Target, a PTS EIIB type-2 domain-containing protein from Eubacteriales: MIMKKLKVIIACGSGAVTSTMCSGIVKEIAENNGISAEVTTCSIMEFESQHQSYDVKFTTMGYKFPEEEKYAMNIFPLITGLNAAACKEKIAQMLINAAQEK

Starting nanobody, numbered sequentially along the chain: QVQLQESGGGLVQPGGSLRLSCAASGDFDSINGVGWYRQAPGHQRELVAVKANADFIKYTESVKGRFTISRDNARKMVYLQMNSLKPEDTAVYYCNALVLLGLGEDGEYDDYWGQGTQVTVSS

Here is the predicted structure of the unmutated complex.
């Protein structure tokens, strides 16, 4: 089943290793679940202006999403490695749910 | 705070090998991830290899099987072993380190770059 391509945005600040790691992990999770995803990384300032046009939104910092944002979460555990497996499972479920609603 | 200095670049024939080193000074134990990036003249800086956390390793496709990133905590060094070198590997190679400033959910981290080392593979 080919679902519509999800637009995913990740606020990683300006860090090169963080951008590489976070986008790589999210893309891998999407591929493993048969989800077509276009993943974009950006700074927090770019995130503030751009995120509304994206289907799924991840941050690596203390950004507070409004409660009505259904497909948004903090993924800092990927960077620290603490509770990363649980974080990856939550990412996968969020991508699956968002892809089904499109 | 962390400062990085690359070394080990040079001129090598195709098929040859080089080992790049990145010496870290300052709080090496706060480094959570390391990476190598490269930039050829007229091109954007591109990923070569990243090693972060206990289990994340990624190489750009053109270097898989030829390059190996590693970290030596006792010597405070990051390495890039480059084998089977090709002319298209010619670039300035930069070391990058991800430093955690805290473990809280507020996302406290920063990154640091070295000054680069030139690798030239003769055509």
């Amino acid at each position: 089943m080919i679902m519509k391509k999800l637009k995913v945005i990740i606020a990683c600040g300006s860090g090169a290793v963080t951008s590489t790691m976070c986008s790589g992990i999210v893309k891998e999770i999407a591929e493993n679940n048969g989800i077509s995803a276009e993943v974009t990384t950006c700074s927090i300032m770019e995130f503030e202006s751009q995120h509304q046009s994206y289907d799924v939104k991840f941050t690596t910092m203390g950004y507070k999403f409004p409660e009505e944002e259904k497909y948004a979460m903090n993924i800092f555990p990927l960077i620290t490695g603490l509770n990363a497996a649980a974080c990856k499972e939550k990412i996968a479920q969020m991508l699956i749910n968002a892809a089904q609603e499109k | 705070q962390v400062q990085l200095q690359e070394s080990g670049g040079g001129l090598v024939q195709p098929g040859g090998s080089l080992r790049l080193s990145c010496a870290a000074s300052g709080d090496f134990d706060s480094i959570n991830g390391v990476g190598w990036y490269r930039q050829a003249p007229g091109h954007q800086r591109e990923l070569v290899a990243v090693k972060a956390n206990a289990d994340f390793i990624k190489y750009t496709e053109s270097v898989k099987g030829r390059f190996t990133i590693s970290r030596d905590n006792a010597r405070k060094m990051v390495y890039l072993q480059m084998n089977s070198l090709k002319p298209e590997d010619t670039a300035v190679y930069y070391c990058n380190a991800l430093v955690l400033l805290g473990l809280g959910e507020d996302g406290e981290y920063d990154d640091y770059w070295g000054q680069g080392t030139q690798v030239t593979v003769s055509s």

All structures and binding outcomes here are computed predictions, not laboratory measurements.

## Variant 1

The binder's Asn96 touches target Val17, Leu103 meets Thr80 and Leu82, and Gly107 grazes Phe76. Its Tyr109 hydrogen-bonds to target Thr60 and the Cys12 backbone amid several packing contacts. What do Asn96Met, Leu103Phe, Gly107Leu and Tyr109His do?

Prediction: The variant greatly underperforms the starting design in silico, with no reliable binding mode. Histidine may be too short to replace tyrosine's bonds, though any of the swaps could be responsible.

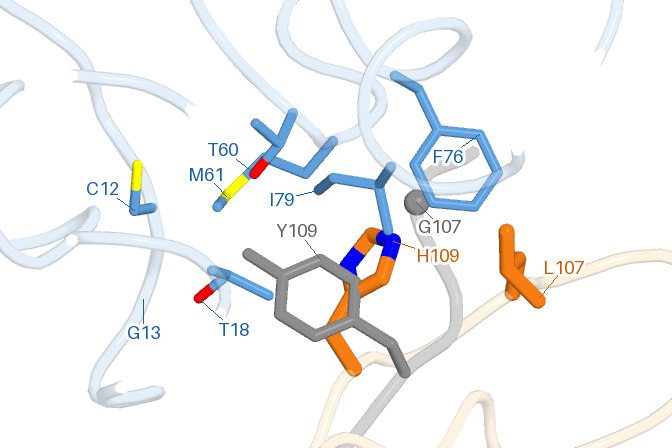
Tyr109His and Gly107Leu laid onto the earlier pose near target Cys12, Thr60 and Phe76, with old side chains gray, new ones orange and target residues blue. Only one of the repeated predictions is pictured each time, with dashes for its possible hydrogen bonds; the text counts only contacts that most of the models share.

## Variant 2

Binder Phe56 lies against target Thr20, Met21 and Ile25. Binder Gly35 and Asn96 border target Val17, and Gly102 brushes Phe76. How do Gly35Arg, Phe56Tyr, Asn96Ala and Gly102Arg fare?

Prediction: Predicted affinity decreases sharply, and the complex cannot be placed with confidence. Arginines beside nonpolar target residues may be hard to accommodate.

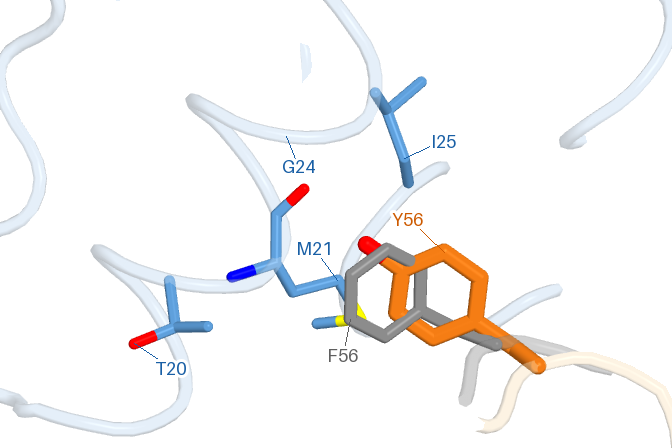
Phe56Tyr overlaid on the earlier pose, beside target Thr20, Met21 and Ile25.

## Variant 3

Binder Asn53 hydrogen-bonds to the target's Leu78 backbone, while Leu100 touches target Thr80, Asp111 touches Gly15, and Gly35 skims Val17. What follows from Gly35Trp, Asn53Tyr, Leu100Ala and Asp111Leu?

Prediction: The modelled interaction gets much weaker, leaving no dependable pose. Tryptophan could crowd target Val17, while alanine offers Thr80 less packing surface.

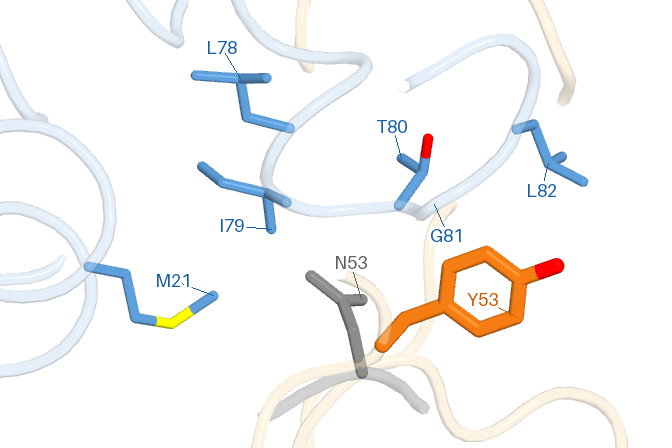
Asn53Tyr near target Met21, Leu78 and Ile79.

## Variant 4

Consider Gly35Asp, Asn53Phe, Asp55Glu and Asp106Lys. Binder Gly35 and Asn53 sit as above, Asp55 has no lasting contact, and Asp106 grazes the target's Thr60–Gly62 loop. What happens?

Prediction: The set is expected to reduce affinity greatly, and docking becomes uncertain. Possible costs include burying a charge at binder position 35 and removing Asn53's hydrogen-bonding amide.

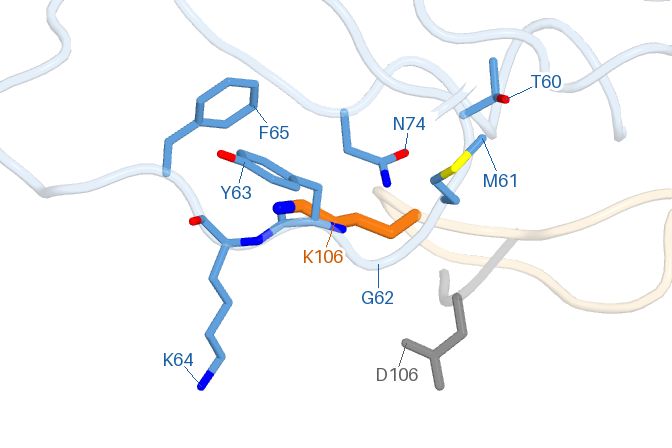
Asp106Lys laid onto the earlier pose, near target Thr60, Met61 and Gly62.

## Variant 5

Binder Phe56 covers target Met21, Tyr109 bonds to Cys12 and Thr60, and Asp111 meets Gly15. What is the effect of Phe56Leu, Tyr109Arg and Asp111Tyr?

Prediction: Together they are predicted to diminish binding severely, with no credible pose. Two aromatic rings leave their packing sites, which may cost more than the new tyrosine can supply.

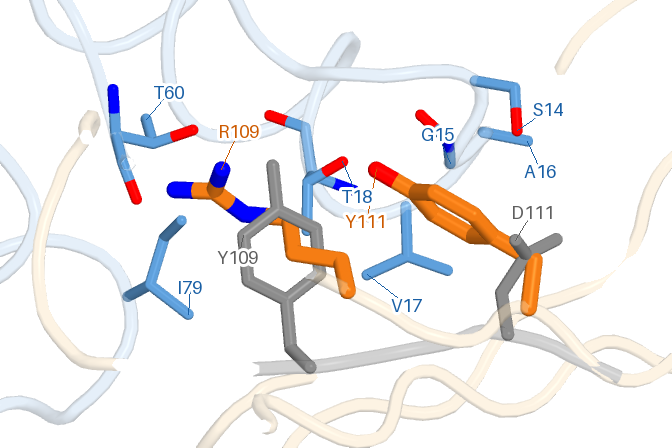
Tyr109Arg and Asp111Tyr overlaid on the earlier pose, near target Gly15, Thr18 and Thr60.

## Variant 6

Binder Val50 rests on target Val17 and Thr20, with Phe56 on the same helix. Binder Gly107 skims target Met61, and Asp111 touches Gly15. How do Val50Leu, Phe56His, Gly107Asp and Asp111Ser perform?

Prediction: This variant falls far below the current lead in silico and finds no clear placement. Histidine and aspartate may be too polar for their largely hydrophobic surroundings.

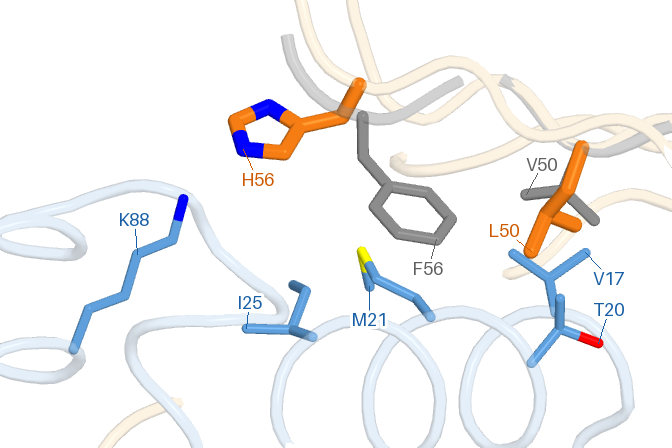
Phe56His and Val50Leu laid onto the earlier pose, facing target Val17, Thr20, Met21 and Ile25.

## Variant 7

In the binder's CDR3 loop, Gly102, Gly107 and Glu108 all brush target Phe76, with Gly107 also near Thr60 and Met61. What do Gly102Ser, Gly107Arg and Glu108Arg do?

Prediction: Predicted affinity increases, and this becomes the current lead. Arg107 packs against target Met61 and Phe76, plausibly through its long aliphatic stem. Ser102 still only grazes Phe76, and Arg108 has no steady partner.

Elsewhere, binder Asn32 and Ala54 gain hydrogen bonds to target Thr80 and Lys88, and Leu98 reaches Ile79, while Asn53 loses its bond to Leu78. No single swap can be credited.

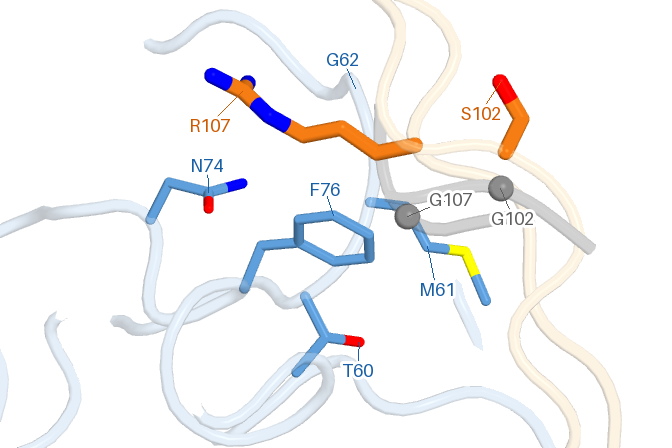
Gly107Arg and Gly102Ser near target Met61 and Phe76.

## Variant 8

Binder Asn32 bonds to the backbone of target Ile79 and Thr80, Leu103 touches Thr80, and Arg107 meets Met61 and Phe76. Binder Asp111 now hydrogen-bonds to the target's Ala16–Thr18 backbone and Thr18 side chain. What about Asn32Trp, Leu103Met, Arg107Pro and Asp111Glu?

Prediction: The modelled interaction gets stronger, and all four swaps carry forward. Trp32 keeps the Ile79 bond and packs against Thr80, Met103 spans Thr80 and Leu82, and Pro107 retains arginine's contacts. Glu111 keeps aspartate's bonds and adds packing on Ala16 and Val17. Its carboxylate probably suits the exposed backbone NH groups at the start of this target helix.

The added packing may outweigh losses elsewhere, including binder Ala54's bond to target Lys88.

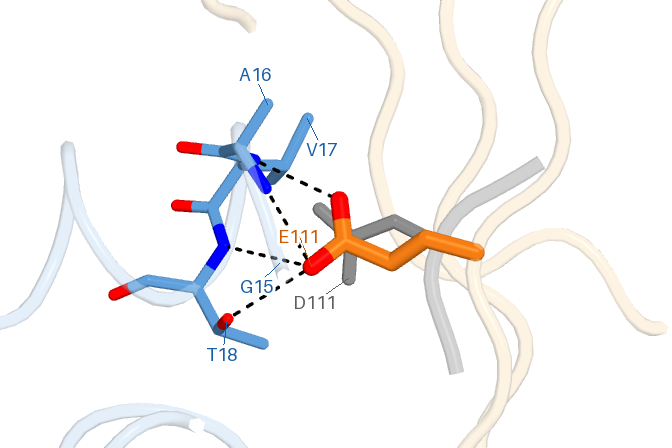
Asp111Glu beside target Gly15, Ala16, Val17 and Thr18.

## Variant 9

Binder Val50 and Asn96 both contact target Val17, and Pro107 lies against Met61 and Phe76. What comes of Val50Gly, Asn96Tyr and Pro107Gly?

Prediction: They are expected to reduce affinity substantially, and no convincing complex forms. The glycines remove packing surface, while tyrosine may be too large beside Val17.

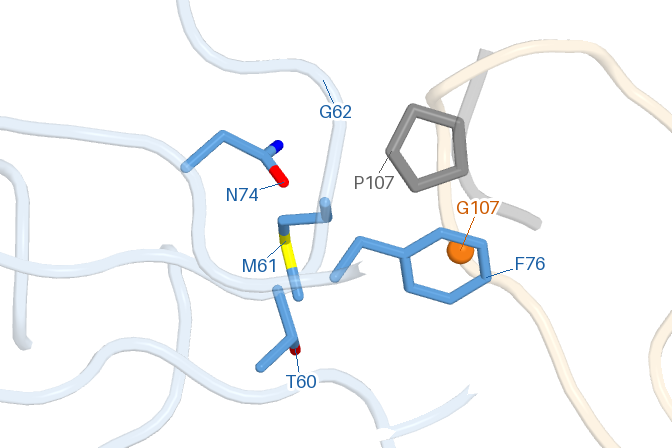
Pro107Gly near target Met61, Gly62 and Phe76.

## Variant 10

Binder Ala54, in CDR2, no longer has a steady target contact. What does Ala54Pro do alone?

Prediction: It outperforms the current lead in silico and replaces it. Pro54 has no lasting partner either, so contacts do not explain the gain. Proline may stiffen the loop in a useful shape.

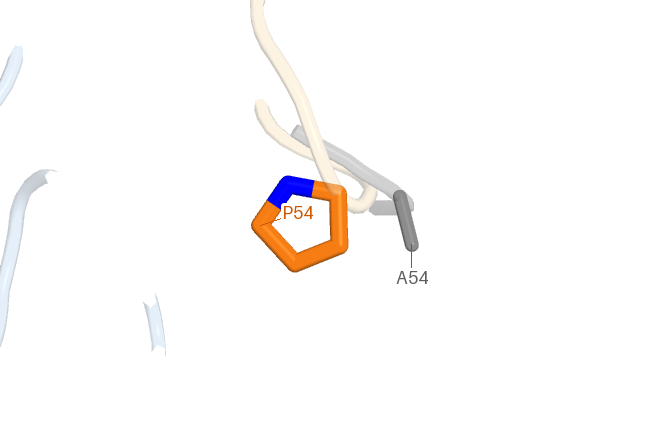
Ala54Pro, with no target residue close enough to draw.

## Variant 11

Binder Trp32 engages target Ile79 and Thr80, Asn53 skims Met21 and Ile79, and Glu111 caps the helix at Ala16–Thr18. How do Trp32Arg, Asn53Gly and Glu111Asp compare?

Prediction: Predicted affinity decreases, so the current lead stays. Arg32 bonds to the Thr80 backbone but lacks tryptophan's packing and Ile79 bond, and Gly53 has no steady contact. The shorter Asp111 loses the Thr18 backbone bond and packing on Ala16 and Val17. These losses probably outweigh some new packing elsewhere.

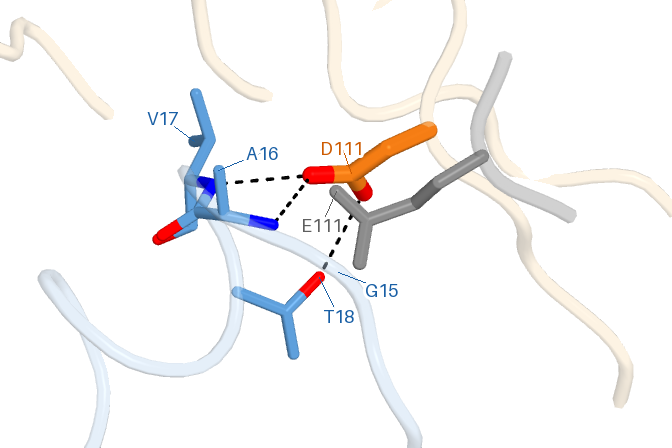
Glu111Asp beside target Gly15 through Thr18.

## Variant 12

Binder Phe56 still covers target Thr20, Met21 and Ile25, while Ser102 and Gly104 brush Phe76. What results from Phe56Ile, Ser102Lys and Gly104Asn?

Prediction: The modelled interaction gets far weaker, with no trustworthy pose. Isoleucine may not cover what the ring did, though the CDR3 swaps could also contribute.

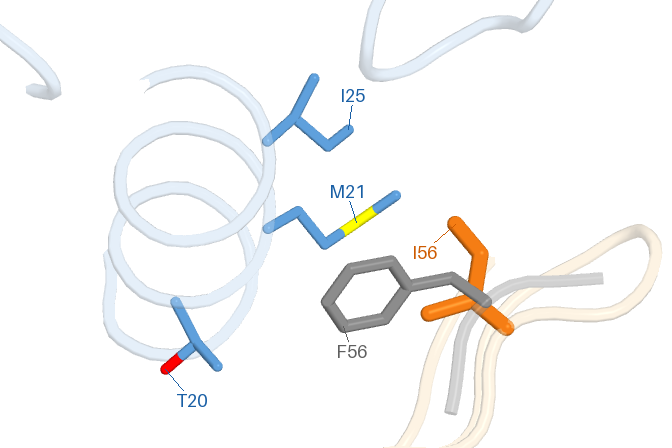
Phe56Ile overlaid on the earlier pose, near target Thr20, Met21 and Ile25.

## Variant 13

Binder Val34, in CDR1, makes only glancing contact with target Val17. What does Val34Arg do?

Prediction: This one swap is predicted to diminish binding drastically, leaving the placement unresolved. So faint a contact hardly explains that, and arginine may instead disturb the nanobody's own packing.

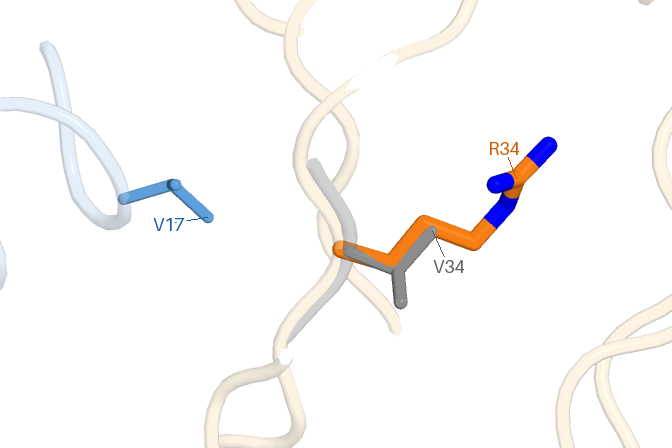
Val34Arg laid onto the earlier pose, near target Val17.

## Variant 14

Binder Gly35 grazes target Val17, Asn53 grazes Met21 and Ile79, and Phe56 rests on Thr20, Met21 and Ile25. How do Gly35Leu, Asn53Val and Phe56Tyr fare?

Prediction: The variant underperforms badly in silico and lacks a reliable pose. Charged, aromatic and aliphatic replacements for Gly35 have all accompanied large drops, suggesting little room there, although none came alone.

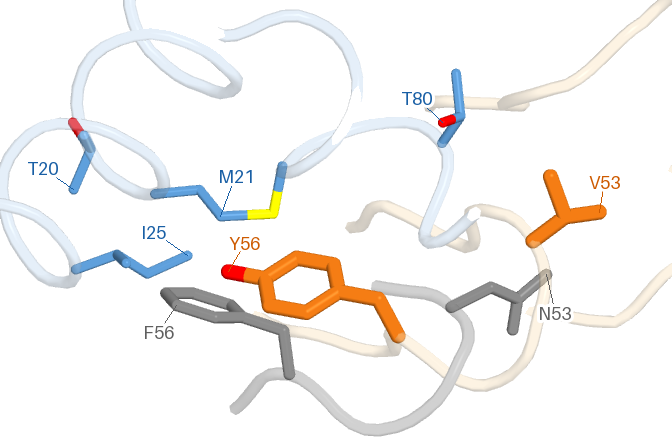
Phe56Tyr and Asn53Val near target Thr20, Met21, Ile25 and Thr80.

## Variant 15

In the current lead, binder Met103 packs against target Thr80. What is the effect of Met103Gln?

Prediction: Predicted affinity decreases steeply. Gln103 touches target Leu82 instead of Thr80. Since glutamine is similar in size to methionine, the site likely favors a nonpolar side chain.

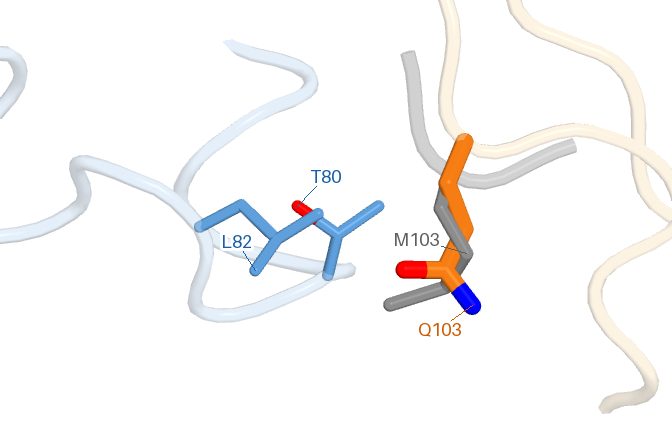
Met103Gln near target Thr80 and Leu82.

## Variant 16

Binder Val34 lies at the edge of contact with target Val17. What happens with Val34Gly?

Prediction: The swap is expected to reduce affinity greatly. Gly34 still grazes Val17, but other contacts shift. Despite some new packing, binder Trp32 loses its bond to target Ile79, Leu98 leaves Thr18, and Leu100 leaves Phe76. Together with Val34Arg, this suggests that valine supports the binding loops.

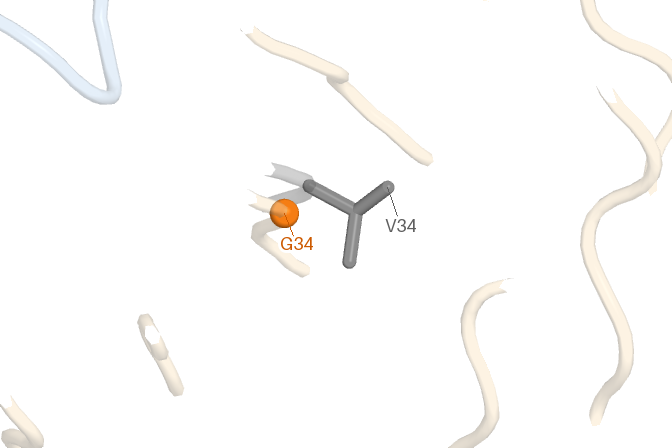
Val34Gly, with no target residue near enough to show.

## Variant 17

Binder Phe56 spans target Thr20, Met21 and Ile25. What does Phe56Ser do by itself?

Prediction: The modelled interaction gets much weaker, and no pose is well supported. Small, polar serine probably leaves this hydrophobic patch uncovered.

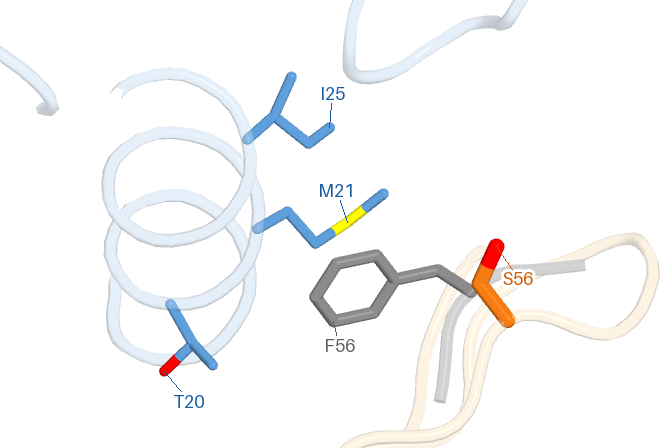
Phe56Ser overlaid on the earlier pose, facing target Thr20, Met21 and Ile25.

## Variant 18

Binder Phe56 covers the same patch, Leu100 meets target Phe76 and Thr80, and Tyr109 bonds to Cys12 and Thr60. What do Phe56Met, Leu100Tyr and Tyr109Trp do?

Prediction: They are predicted to diminish binding heavily, with no settled arrangement. Tryptophan lacks tyrosine's hydroxyl, and the larger rings may crowd target Phe76.

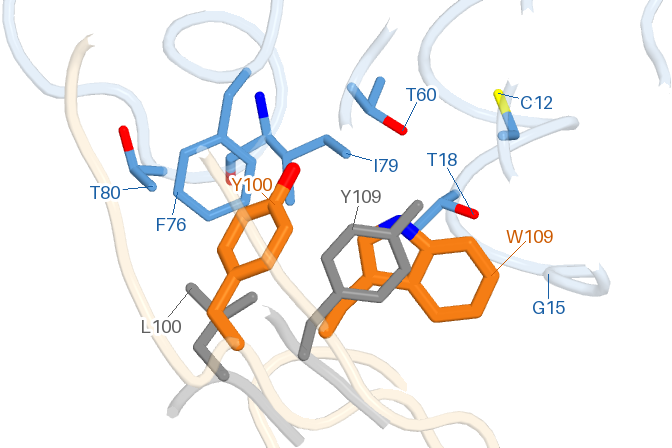
Tyr109Trp and Leu100Tyr laid onto the earlier pose, near target Cys12, Thr60, Phe76 and Thr80.

## What the predictions favor

Variant 10 is the best design overall, carrying Asn32Trp, Ala54Pro, Gly102Ser, Leu103Met, Gly107Pro, Glu108Arg and Asp111Glu. It far outperforms the start in silico, though its modelled interface is only moderately confident.

Final sequence: QVQLQESGGGLVQPGGSLRLSCAASGDFDSIWGVGWYRQAPGHQRELVAVKANPDFIKYTESVKGRFTISRDNARKMVYLQMNSLKPEDTAVYYCNALVLLSMGEDPRYDEYWGQGTQVTVSS

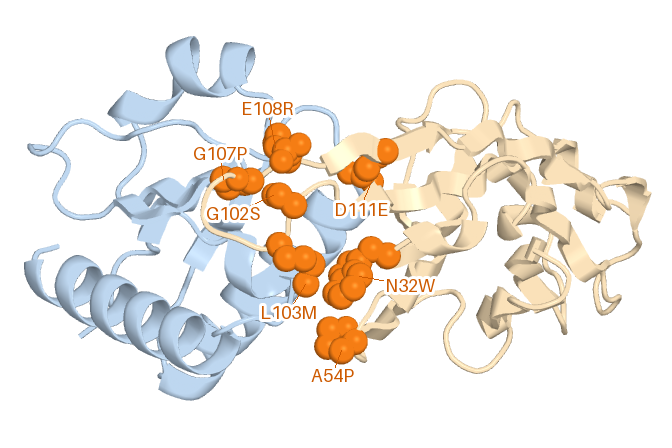
The final complex, with the target pale blue, the binder pale orange and side chains that differ from the start as orange spheres.

At the target's Ala16–Ile25 helix, the predictions favor hydrogen bonds from binder Glu111 and Tyr37, with a phenylalanine at 56 covering Thr20, Met21 and Ile25. Binder Leu47, Val50, Ala52, Asn96, Leu98 and Trp113 complete the packing there.

At the target's loops and Phe76–Thr80 stretch, they favor binder Tyr109 bonding to Cys12 and Thr60, Pro107 against Met61 and Phe76, and hydrophobic Trp32, Leu100 and Met103 around Thr80. Away from close contact, they favor binder Val34 and Pro54, perhaps for loop shape.

The clearest changes to avoid, each isolated by a single swap, are serine at binder position 56, glutamine at 103, and arginine or glycine at 34. Replacing binder Gly35, Val50, Asn96 or Tyr109 also looks unfavorable, though that evidence comes only from combined swaps.